The target is an FeS cluster biogenesis domain-containing protein from Paenibacillus.

Target sequence: MQITMTDGAVEQIKNKLPAGDGELKLAFDTEDCGCAVTGVPTLWITDRPNKQDVRAEGTPIPVWYDKHHELYFEDRMTLDYEPSRGDFVLKSRGQIYNAKMRLVDKRQQH

Starting binder: SRRMVNRYLNVMRRIARFLEKYPSVEDGRYLFAIAGAAYVEMIENEPGVSREELEEMGRLYEELRERVVEIIERNQ

Folding the sequences together gives this model.
Amino acid sequence: MQITMTDGAVEQIKNKLPAGDGELKLAFDTEDCGCAVTGVPTLWITDRPNKQDVRAEGTPIPVWYDKHHELYFEDRMTLDYEPSRGDFVLKSRGQIYNAKMRLVDKRQQH
Amino acid sequence: SRRMVNRYLNVMRRIARFLEKYPSVEDGRYLFAIAGAAYVEMIENEPGVSREELEEMGRLYEELRERVVEIIERNQ
């Protein structure tokens, strides 16, 4: 699974994730109760990848995702950042997966 | 909705493509369970699904079952 990050997205991620402090994960926000296709992609900062996590291709900042989540995404996507709204955007050539995507730090226990 | 029916059908196609890339018994068993859940959810949540869409879902499900059996047989 290939993800292109725009310069704005890279800059924003670096501001929130200093090198060596954590891992960036593309998560599928949980609808844990047997929801096979319903979910919202979210960016997480985590302490470490899970054993099912693999790296996306083409990312200047390493991005992990659960390998099984490839069934929800296209092969080629773009992670963009919209500074006027303060939102990340996950999209492909043919669709927008999430236009109001947050970067959520899961390392803190809140 | 028609969009949700297409998403259920596409989950089946993407599972098949995943297993072409990563044909493991563990992943096959896991993702076939997801395929079954997607099939049930489509029936329960999309009462307007057409006969053609139900037949396509059944075909995709059966093809996926056959592929998972093939993966199991190759790795045992």

All structures and changes in binding described here are computed predictions, unconfirmed by measurement.

## Mutant 1

R7M/E26L/A38M puts hydrophobic side chains on the binder's helices 1 and 2. The starting design has no reliable placement on the target, so the original contacts are unknown. The mutant scores below the start. It cannot be placed either, which leaves the drop unexplained.

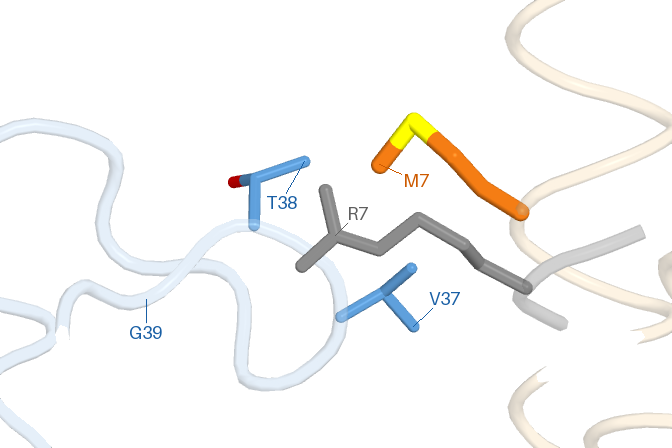
R7M near target V37, T38 and G39, with the old side chain gray, the new one orange and target residues blue. Dashes in these pictures mark polar contacts in a single prediction; the description keeps to bonds found in a majority of the models.

## Mutant 2

R7L/V11Y/K21Y removes two positive charges from helix 1 of the starting design and enlarges a valine. This also scores below the start, again with no dependable interface to interpret.

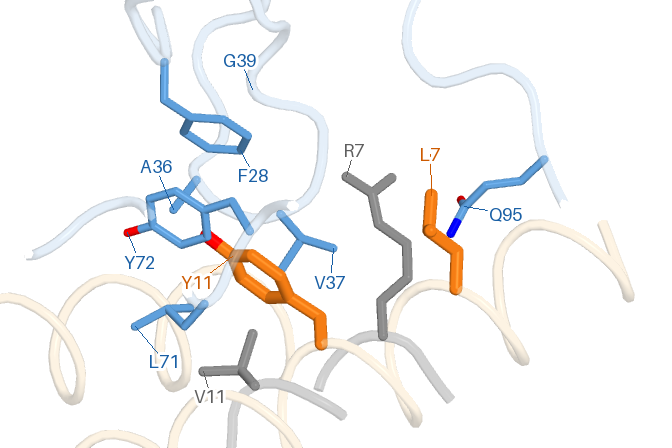
V11Y and R7L, with target residues including V37, L71, Y72 and Q95.

## Mutant 3

Y30E/A38V/N45K changes three positions along helix 2 of the start. It scores above that design and becomes the current lead.

A defined interface now appears: binder E30 rests against target H68, binder V38 meets target V37, and binder K45 grazes target T38. Valine plausibly offers the target loop more hydrophobic surface than alanine, though no mutation is tested alone.

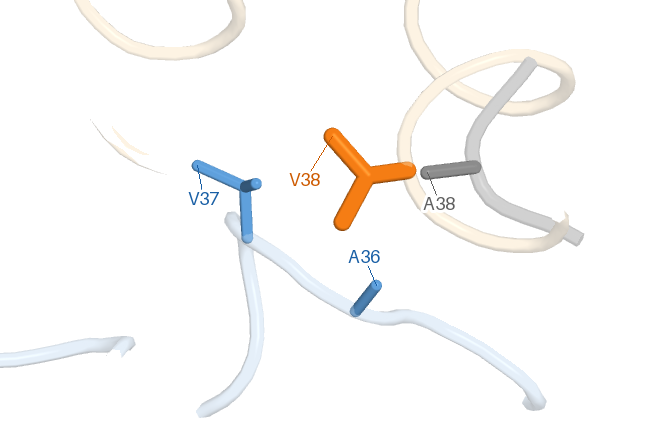
A38V beside target A36 and V37.

## Mutant 4

V11L/I15H/E30R alters binder residues that touch target V37, L71 and H68, respectively. The result scores far below the current lead and loses its defined placement. Histidine may be too polar beside the target leucine, and arginine may be unwelcome near target K67 and H68.

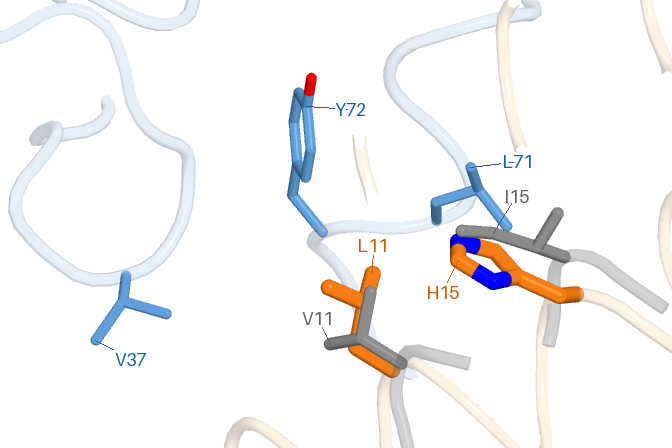
V11L and I15H near target V37, L71 and Y72.

## Mutant 5

In D27G/E30Y/A37Q, the original binder D27 forms a salt bridge with target K67 and a hydrogen bond to target H68. Binder E30 also touches that histidine, while binder A37 brushes target A36.

The mutant scores below the current lead, with no reliable docking. Removing two acids probably weakens the match to this basic part of the target helix.

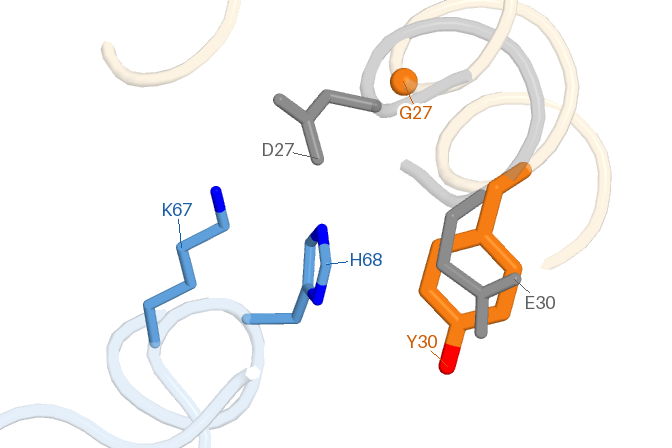
D27G and E30Y beside target K67 and H68.

## Mutant 6

R7L/F18Y/E30D changes the arginine lying against target V37, the phenylalanine against target E70 and L71, and the glutamate against target H68. Although two of the mutations are conservative, it scores far below the current lead. No trustworthy complex emerges, so the contacts cannot identify the cause.

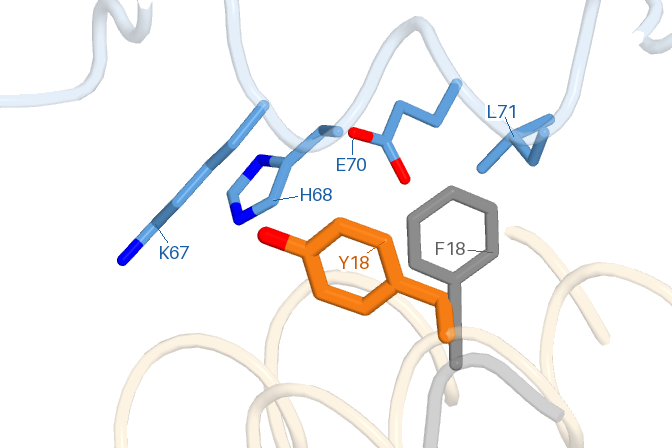
F18Y among target K67, H68, E70 and L71.

## Mutant 7

With R17Y/L31A/I34K, the replaced arginine has no consistent partner, the leucine touches target H68, and the isoleucine covers target L71 and Y72. This combination scores below the current lead, and its placement is uncertain. A charged lysine facing that hydrophobic patch is a likely cost.

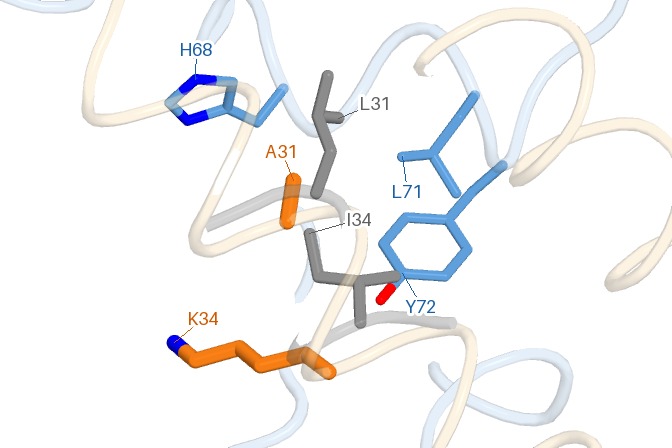
I34K and L31A laid onto the earlier design's pose, near target H68, L71 and Y72.

## Mutant 8

I15A/M57F/L64V trims a helix 1 residue that touches target L71 and changes two helix 3 residues without persistent target contacts. It scores far above the current lead and takes its place, so all three mutations carry forward.

Binder A15 still reaches target L71, now joined by binder V11, and binder R7 gains packing and a hydrogen bond with target Q95. Binder F57 and V64 stay off the interface. Repacking within the binder may seat helix 1 better, but the individual contributions are unresolved.

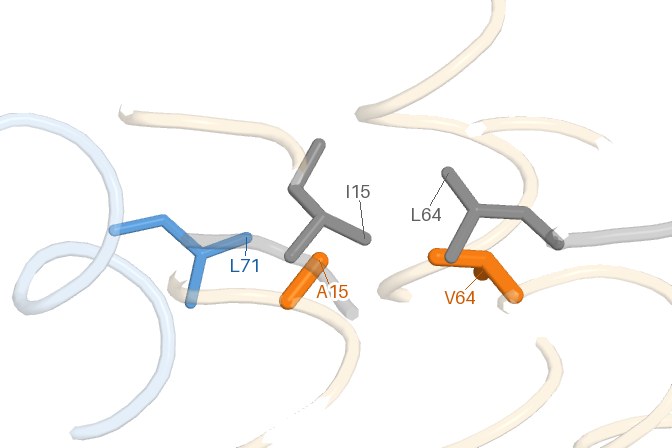
I15A and L64V, shown with target L71.

## Mutant 9

Y22W/I34T replaces a loop tyrosine touching target K67 and the isoleucine over target L71 and Y72. The pair scores far below the current lead.

Binder W22 reaches both target K67 and E70, but binder T34 only skims the hydrophobic patch, and binder R7 loses target Q95. Threonine is probably too small and polar to cover the patch.

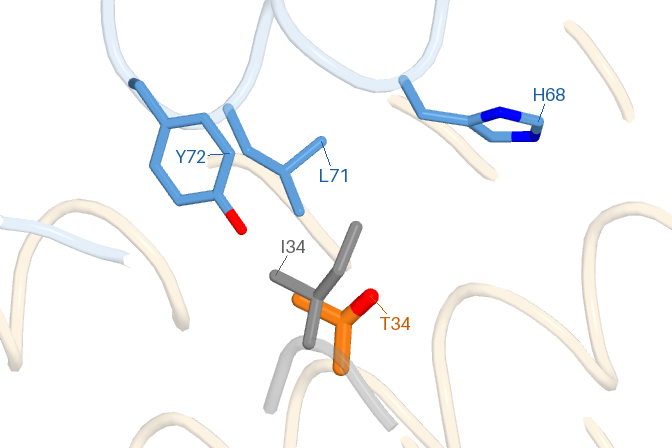
I34T beside target H68, L71 and Y72.

## Mutant 10

F18R/L31N exchanges the ring lying across target K67, H68 and L71, along with a leucine that also meets target L71. Its score is far below the current lead's.

Binder R18 hydrogen-bonds to the backbone of target K67, while binder N31 hardly reaches target L71. Elsewhere, binder V11 gains target V37, and binder K45 hydrogen-bonds to target T38. These additions apparently cannot make up for the lost hydrophobic packing.

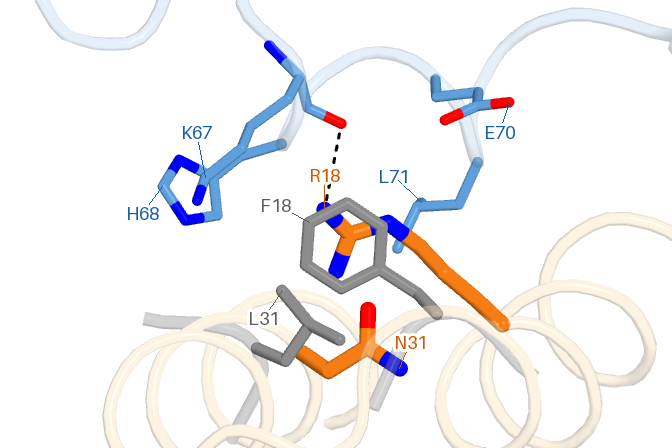
F18R and L31N near target K67, H68, E70 and L71.

## Mutant 11

R14M/D27S/I34M involves binder R14, which lies against target L71 and hydrogen-bonds to the backbone of target L71 and F73. The aspartate pairs with target K67 and H68, and the isoleucine covers target L71 and Y72.

This mutant scores far below the current lead and has no settled position. Methionine cannot donate arginine's hydrogen bonds and serine cannot form a salt bridge, so both losses may matter.

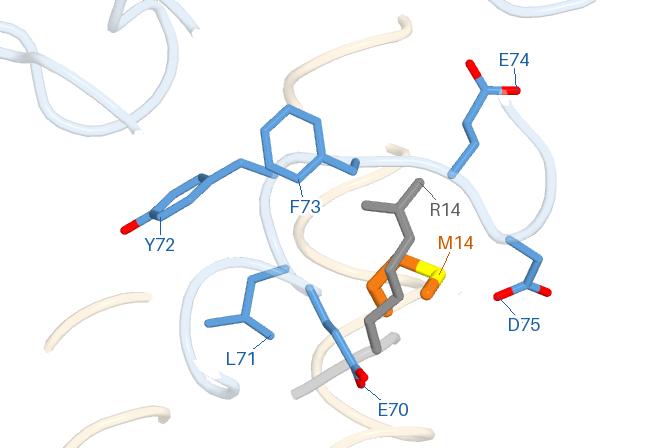
R14M beside target E70 through D75.

## Mutant 12

L31Q/E41R changes the leucine on target L71 and a glutamate nestled against the target's C35 to T38 loop. That glutamate hydrogen-bonds to the backbone of target A36, V37 and T38, and to the threonine's side chain.

The two mutations together score far below the current lead, without a credible docking. A carboxylate can accept hydrogen bonds from successive backbone NH groups and arginine cannot, making E41R the likelier cause.

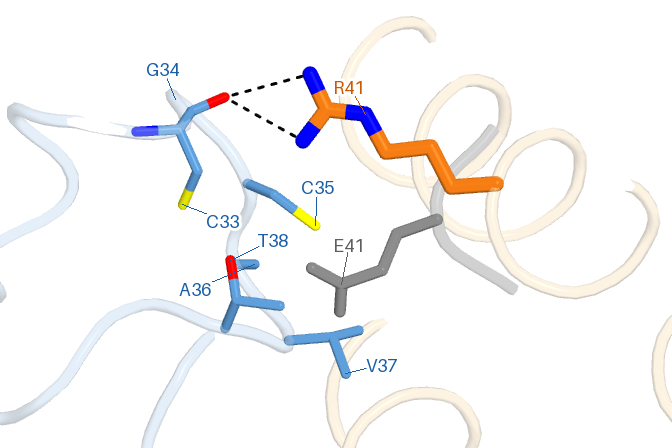
E41R at the target loop from C33 to T38.

## Mutant 13

I34N/E41F/K45A replaces that same glutamate, the isoleucine over target L71 and Y72, and the lysine grazing target T38. It scores far below the current lead.

Binder F41 touches only target C35, binder N34 makes glancing contacts, and binder A45 makes no steady ones. Binder R14 gains target E70, E74 and D75, while binder R7 loses target V37 and Q95. The binder seems to shift as its hold on the loop loosens.

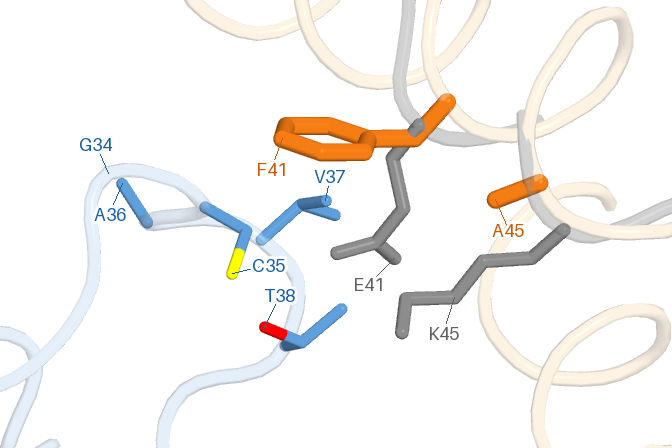
E41F and K45A beside target G34 through T38.

## Mutant 14

Y8I/E41N changes a helix 1 tyrosine resting on target V37 and the loop-binding glutamate. The mutant scores below the current lead.

Both new side chains only brush the loop, binder R7 loses target Q95, and binder A15 loses target L71. Asparagine can hydrogen-bond, but probably lacks the reach and charge this site favors.

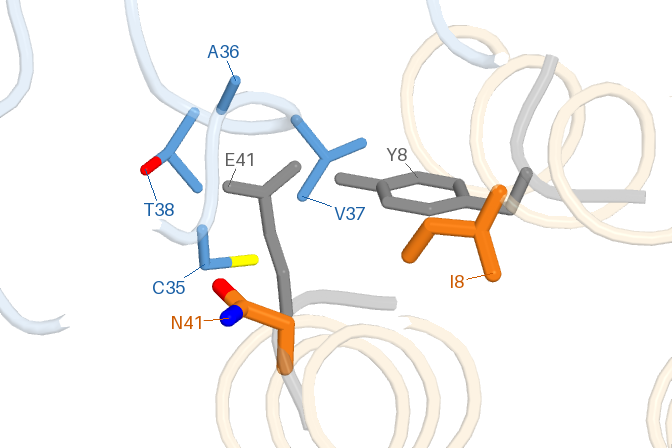
E41N and Y8I near target C35 through T38.

## Mutant 15

F18T/D27E removes the ring over target K67, H68 and L71 and lengthens the acid paired with target K67 and H68. It scores far below the current lead and cannot be placed reliably. Since charge is preserved, lost aromatic packing or altered salt-bridge geometry is the likely reason.

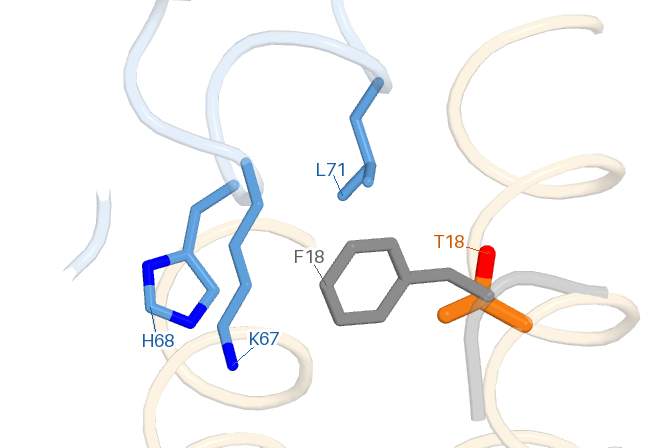
F18T laid onto the earlier design's pose, near target K67, H68 and L71.

## Mutant 16

E26F/E41R replaces two helix 2 glutamates, one just reaching target Q52 and the other holding target A36 through T38. The score falls far below the current lead's, and the interface is undefined. Both mutants carrying E41R behave this way, which strengthens the suspicion that the loop needs an acceptor here.

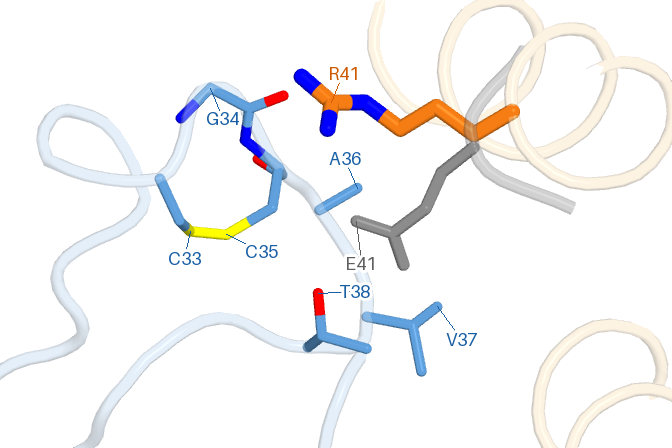
E41R laid onto the earlier design's pose, beside target C33 through T38.

## Mutant 17

L31Q/A33R changes the leucine touching target L71 and a helix 2 alanine with no regular target partner. It scores above the current lead and replaces it.

Binder Q31 only brushes target H68 and L71, and binder R33 finds no steady partner. Binder R17 gains a salt bridge to target D75, binder V11 gains target V37, and binder I34 gains target H68. Meanwhile, binder A15 and F18 lose target L71, and binder R7 loses its hydrogen bond to target Q95. A small reseating may help, though these mixed changes do not clearly explain the gain. L31Q is tolerated here, which further implicates E41R in mutant 12.

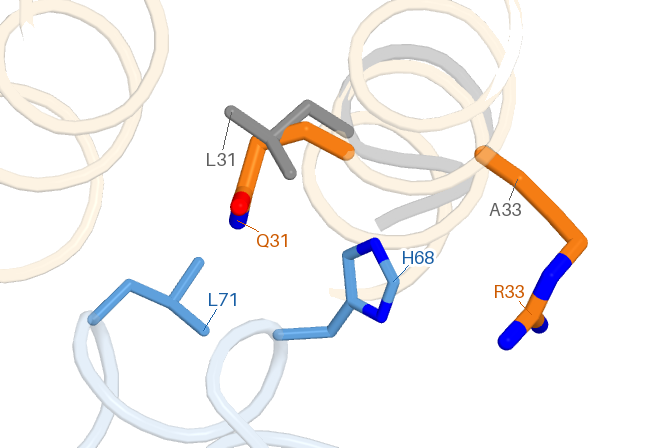
L31Q and A33R, shown with target H68 and L71.

## The resulting design

Mutant 17 is the best overall. It carries I15A/Y30E/L31Q/A33R/A38V/N45K/M57F/L64V, scores far above the start and has a confidently predicted interface.

Final binder: SRRMVNRYLNVMRRAARFLEKYPSVEDGREQFRIAGAVYVEMIEKEPGVSREELEEFGRLYEEVRERVVEIIERNQ

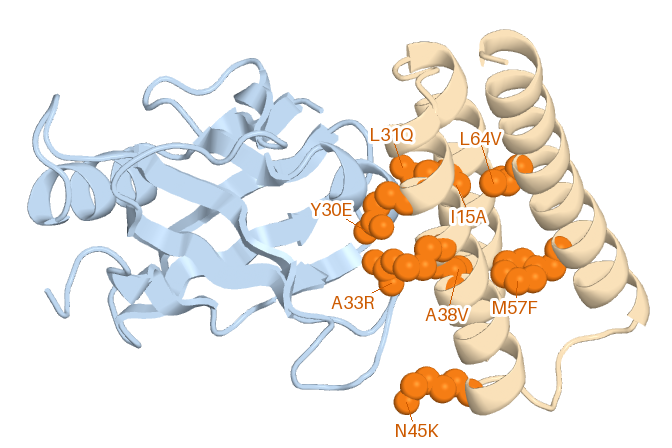
The final complex, with the target pale blue, the binder pale orange and side chains that differ from the start as orange spheres.

The predictions favor a binder that spans two target patches. At the target's A36 to T38 loop, they favor glutamate at binder position 41 to accept backbone hydrogen bonds, with binder R7, Y8, V11 and V38 surrounding target V37.

Along target K67 to Y72, they favor hydrophobic cover from binder F18 and I34, acids at binder positions 27 and 30 near target K67 and H68, and binder R14 donating hydrogen bonds to the backbone. Binder R17 and K21 add salt bridges to target D75 and E70. Binder position 15 can be small, and position 31 can be polar.

The changes to avoid appear to be replacing binder E41, putting polar residues at binder positions 18 or 34, and disturbing binder R14 or D27. Each of these preferences is inferred from mutations made in combination.